# Minibinder variants against a Bacillota flavodoxin

A phenylalanine in a loop marks this site on flavodoxin, a small electron-transfer protein, here from Bacillota.

Target sequence: MNIEVRYYSKSGNTKKIADAIAKQAGISAKPIHEPMQGKVDILFLGTGLYAFDIDPELKKYILTLNPANIKKVVVFSTAAIVKSAYEKTKKYLQDQGLTVSDAEYHCPGHYMILRTGRPNSDDIKKAEQFAKSIINSL

Starting 78-residue minibinder: DEEEEVIRMLIRLAKKLPGDIMHKLFELVESLGRASEGELRRKVEEFMDKYGISEEIRRKIRKMALKFWRFHRKLLAQ

Backbone model:
């Protein structure tokens, strides 16, 4: 079982969640553009979204992914205004031909005065439980 | 509670405005937390004039801007 965790995080919100997920898989989370070697069974892909659309850098990254090398993508996100980046990220991943899990994790992430203090320790514990659930279902 | 109401108003506006205009509106209103209510109202009207906002959407923006500003001022007072 080859599991990888990649995240895009300007503010550090999504990195906190990525680190929690990677710990459960016994690996290190890495930023996008760190190379992946060989076939990947599960790619946990994380991004932040405060209001509107995912960052162009994440869109560019998704275009570099080869569906032949990745069996399934599991999305996680932090967001300030909308609840989750899942639907938009899934659309871009599916347009690239990737298989996307219906199971996803999201939590609040602070932006300016909104969602102060988030992700918090409970958000992190829930991310750990989510990761365990995904890993155990394999 | 007050934060969740502001967030709900922002979500509804985001369905009706281009993303870049929504982002600029959010930044404008956030920057006015220490401004008077009169200054807030004037700056929001100038913004809506600049981007040609329809009268239906203007009513929604005025309501959101005032609630966001009131929430922001409460945080500044703490």

All structures are predicted, and every binding outcome is computed from those models rather than measured. Each round mutates the current lead, which is initially the starting design.

## Round 1: M22Y, E27T, E30F

Under M22Y, E27T and E30F, predicted binding is worse. All three sit on binder helix 2. Neither the start nor this variant docks reliably, so contacts cannot explain the drop.

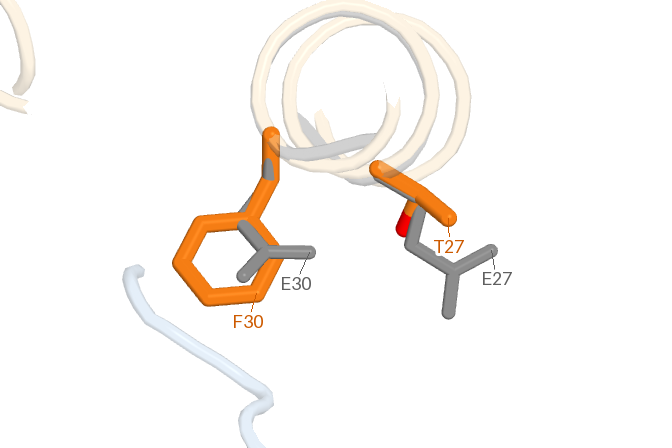
E30F and E27T, with old side chains gray and new ones orange; target residues, blue in close-ups, are too distant to appear. Each close-up shows one of several predicted models, with close polar atoms joined by dashes; the discussion ignores those that don't recur across predictions.

## Round 2: E30L

If E30L is engineered into this binder, the target is expected to find it a looser partner. Helix 2 trades a charge for a hydrophobic side chain, and its placement stays uncertain.

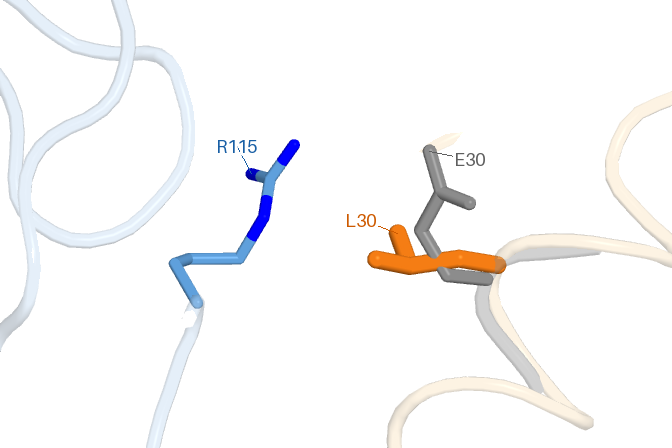
E30L with target R115.

## Round 3: E3Y, E4M, I11V

With the current lead as baseline, E3Y, E4M and I11V lower predicted affinity. Helix 1 loses two acids and a methylene group, with no trustworthy interface to interpret.

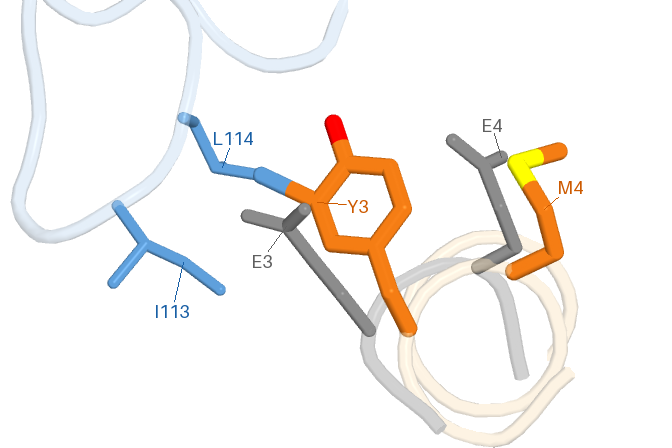
E3Y and E4M with target I113 and L114.

## Round 4: G19I

Evaluating G19I gives a binder predicted to bind more weakly than the current lead. A bulky, branched residue replaces glycine on helix 2, and the binding mode remains unresolved.

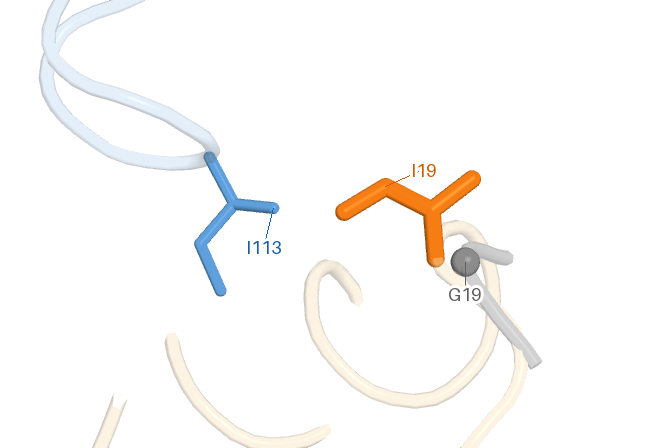
G19I with target I113.

## Round 5: L10D, I11Y, M22L

Computed binding verdict for L10D, I11Y and M22L: worsened. Helix 1 takes an acid and an aromatic ring, while helix 2 swaps one hydrophobic residue for another. No dependable contacts emerge, and the start remains the current lead.

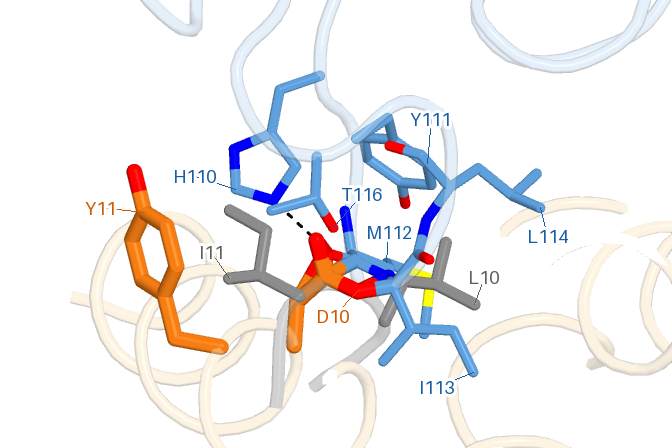
L10D and I11Y with target H110 through L114 and T116.

## Round 6: I11E, A14S, G19A

The I11E, A14S, G19A variant shows far better predicted binding and becomes the current lead. The binder now docks convincingly: its E11 rests against target V82, and its S14 and A19 both meet target F52.

Small side chains may leave room for that ring, and alanine may steady helix 2 better than glycine. The mutations arrive together, so none earns individual credit.

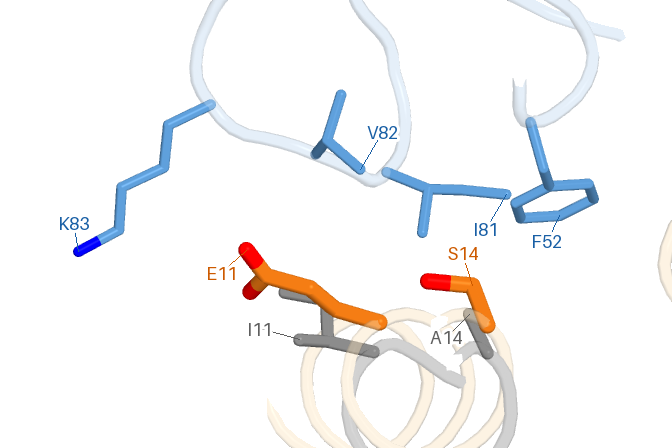
I11E and A14S with target F52, I81, V82 and K83.

## Round 7: L10T

Under L10T, modelled binding is worse. On helix 1, leucine contacts target I81, while threonine touches both I81 and F52. Binder H23 gains a hydrogen bond to target Y111, and binder F71 replaces F68 against target L114, but binder F26 loses target I81. The larger, nonpolar leucine probably supports the packing around I81 better.

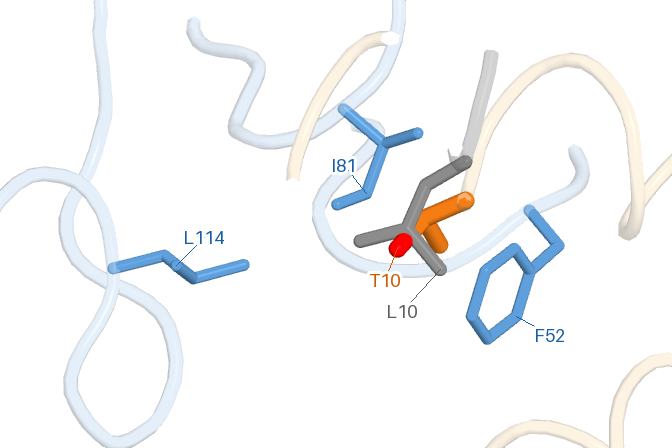
L10T with target F52, I81 and L114.

## Round 8: E4W

If E4W is introduced, the target is predicted to find the binder a looser partner. E4 on helix 1 forms a salt bridge with target R115, whereas tryptophan finds no lasting contact. Binder F68 also leaves target L114. The missing charge pair is the likely cost.

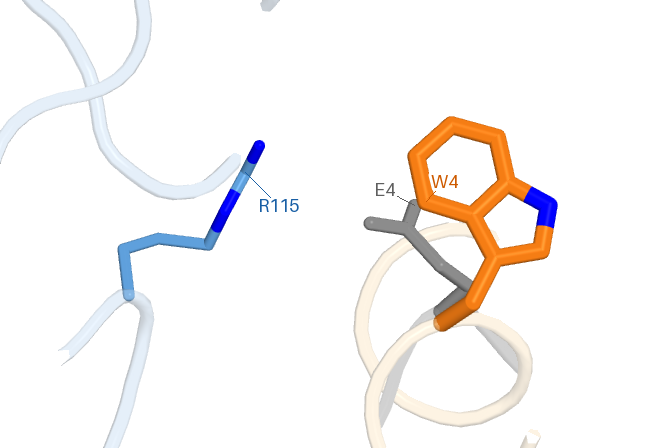
E4W with target R115.

## Round 9: I7R

Relative to the current lead, I7R lowers computed affinity. The helix 1 isoleucine nestles among target I81, L114 and R115. Arginine keeps I81 and hydrogen-bonds to its backbone, but gives up the other packing and brings a positive charge near R115. Binder E3 takes over from F68 in touching target L114. Repulsion and lost packing plausibly outweigh the new bond.

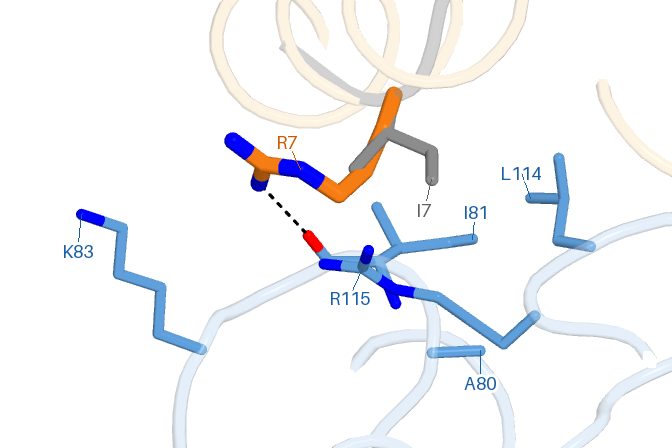
I7R with target I81, K83, L114 and R115.

## Round 10: I7K, E11K, E30D

Evaluated together, I7K, E11K and E30D are predicted to make binding far weaker. In the current lead, I7 meets target I81, L114 and R115, E11 meets target V82, and E30 meets target M112. The variant no longer docks reliably. Two lysines near target K83 and R115 could be repelled, though the mutations are not separated.

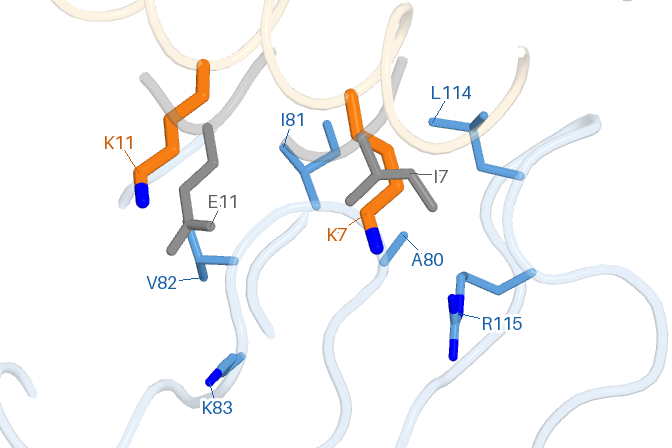
I7K and E11K with target A80 through K83, L114 and R115.

## Round 11: E30L

Predicted binding verdict for E30L: improved, and the mutation is carried forward. Glutamate touches only target M112, while leucine also reaches I113, although binder F68 loses target L114. A nonpolar side chain seems better suited to this hydrophobic pair. The same mutation ranks worse in round 2, suggesting that it helps only once the binder has a settled position.

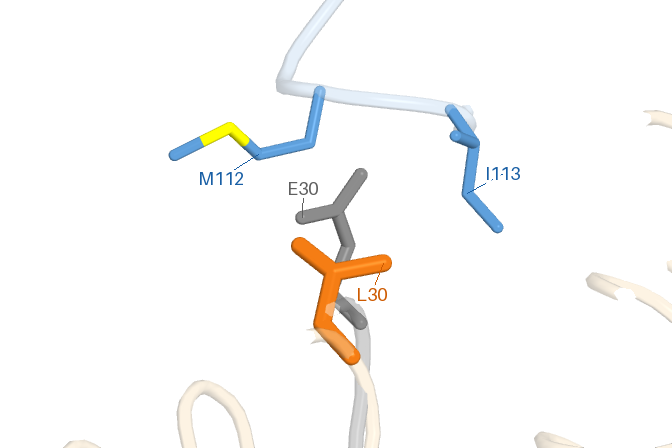
E30L with target M112 and I113.

## Round 12: L30D

The L30D variant shows poorer modelled binding. Aspartate retains target M112 but loses I113. It is probably too polar for this patch, where burying a carboxylate would mean shedding water without a compensating partner.

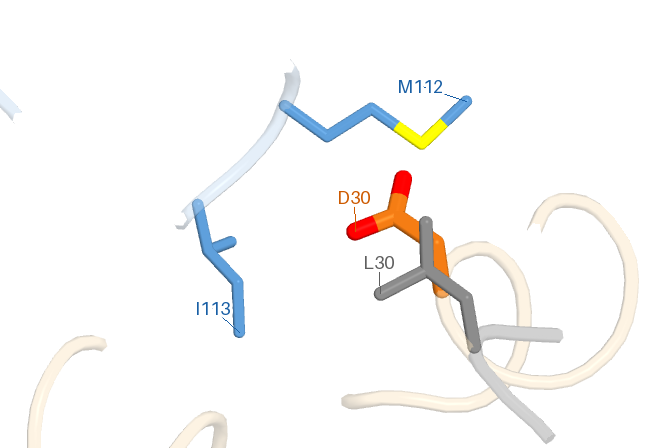
L30D with target M112 and I113.

## Round 13: E11D, F26Y

Under E11D and F26Y, predicted binding is far worse. Binder E11 now only grazes target I81, V82 and K83, and D11 settles against I81. On helix 2, Y26 keeps all the target partners of F26: F52, I81, Y111, M112 and L114. These contacts do not explain so large a drop, though a hydroxyl in nonpolar surroundings may contribute.

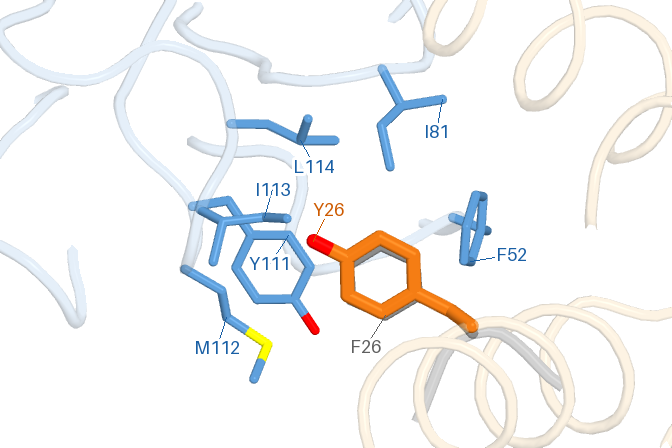
F26Y with target F52, I81 and Y111 through L114.

## Round 14: M22I, F26Y

If M22I and F26Y are built in, the target is expected to find a far looser partner. Binder position 22 touches target F52 either way. Y26 hydrogen-bonds to the backbone of target Y111 and keeps Y111, M112 and L114, but loses F52 and I81. Tyrosine is common to this drop and the previous one, making it the suspect, although it is never tested alone.

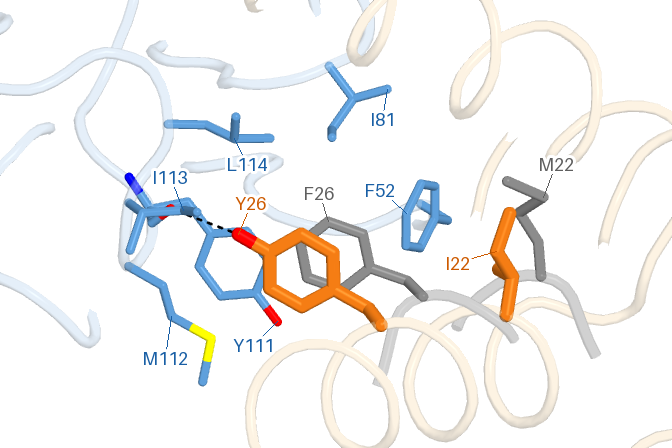
F26Y and M22I with target F52, I81 and Y111 through L114.

## Round 15: E3L, H23F, L30F

Against the current lead, E3L, H23F and L30F sharply lower predicted affinity. Beforehand, binder E3 touches target L114 and hydrogen-bonds to the R115 backbone, binder H23 meets target A51, and binder L30 covers target M112 and I113. Afterwards, no reliable placement remains. Lost hydrogen bonding or crowding by the larger rings could be responsible.

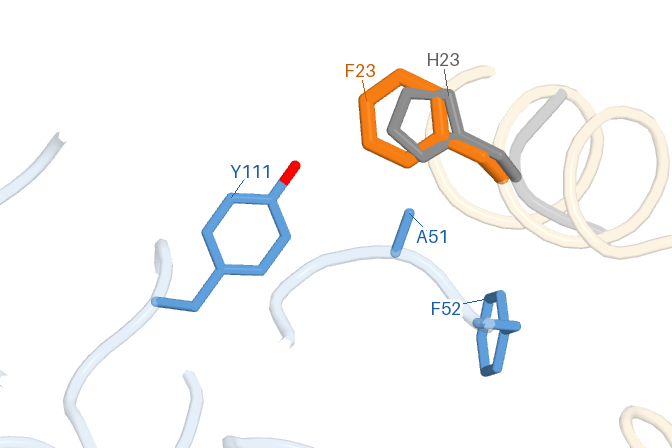
H23F with target A51, F52 and Y111.

## Round 16: E11Q

Evaluating E11Q gives a binder computed to bind more weakly than the current lead. Where glutamate skims target I81, V82 and K83, glutamine lies against I81 and hydrogen-bonds to its backbone. The added contact does not account for the result; losing a longer-range attraction to K83 might.

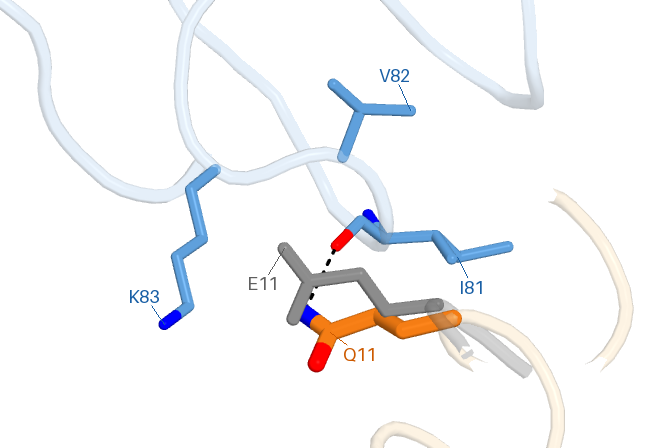
E11Q with target I81, V82 and K83.

## Round 17: A19S, E27M

Modelled binding verdict for A19S and E27M: improved, and both join the current lead. Binder position 19 trades contact with target F52 for a hydrogen bond to target D53. Binder E27 has no stable partner, whereas M27 lies against target M112. Binder H23 also gains contact with target F52 and a hydrogen bond to Y111.

Both helix 2 mutations appear to match their surroundings, hydroxyl to acid and methionine to methionine, but their shares of the gain are unknown.

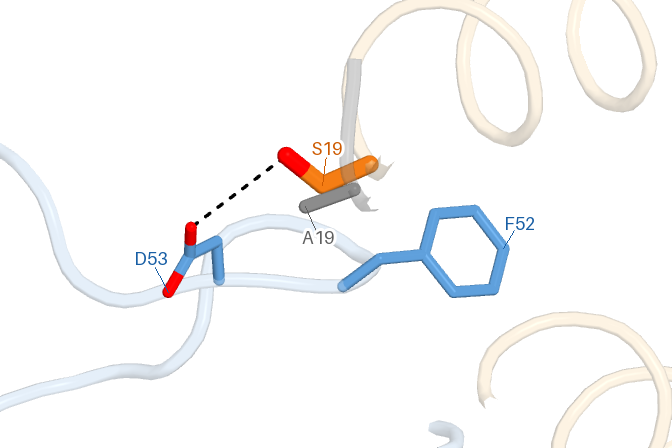
A19S with target F52 and D53.

## Round 18: F71I, H72N

The F71I, H72N variant shows poorer predicted binding. Both original helix 4 rings lean on target I113. N72 keeps that contact, but I71 has no persistent partner. Target F52 meanwhile gains binder L10 and loses binder H23. Shorter reach at position 71 is a plausible cause, though it is not isolated.

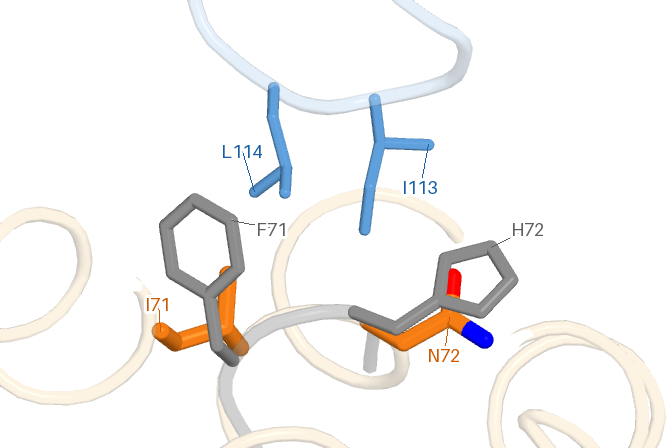
H72N and F71I with target I113 and L114.

## The design and its interface

The best design overall is that of round 17, carrying I11E, A14S, G19S, E27M and E30L. It is predicted to bind far better than the start, with a confidently modelled interface.

Final sequence: DEEEEVIRMLERLSKKLPSDIMHKLFMLVLSLGRASEGELRRKVEEFMDKYGISEEIRRKIRKMALKFWRFHRKLLAQ

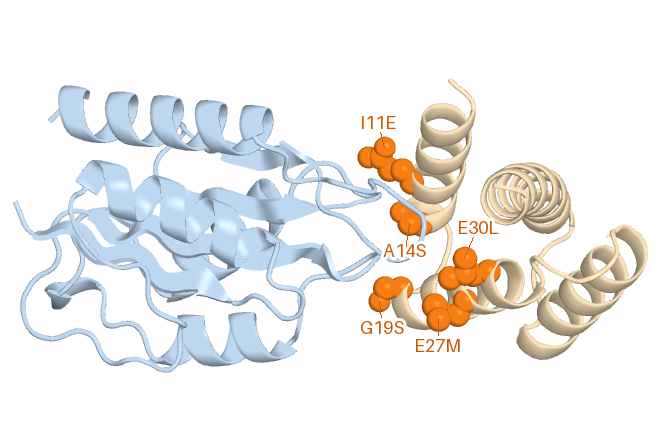
The final complex, with the target pale blue, the binder pale orange and side chains that differ from the start as orange spheres.

The predictions favor a hydrophobic face spanning the target's loops. At its center, binder F26 touches target F52, I81, Y111, M112 and L114. Around it, binder I7 covers target L114, L10 covers I81, M22 covers F52, and M27 and L30 cover M112. Target I113 is met by binder L30, F68, F71, H72 and L75.

At the rim, they favor matched polar groups: binder acids E3 and E4 for the backbone and charge of target R115, binder S19 for target D53, and binder H23 for target Y111. The preferred designs also keep glutamate at position 11, beside target V82, and a small serine at 14, against target F52.

The models disfavor positive charge at binder position 7, removal of the acid at 4 or 11, and short polar residues at 10 or 30. On evidence from combined mutations only, they also argue against tyrosine at 26 and smaller side chains at 71 and 72.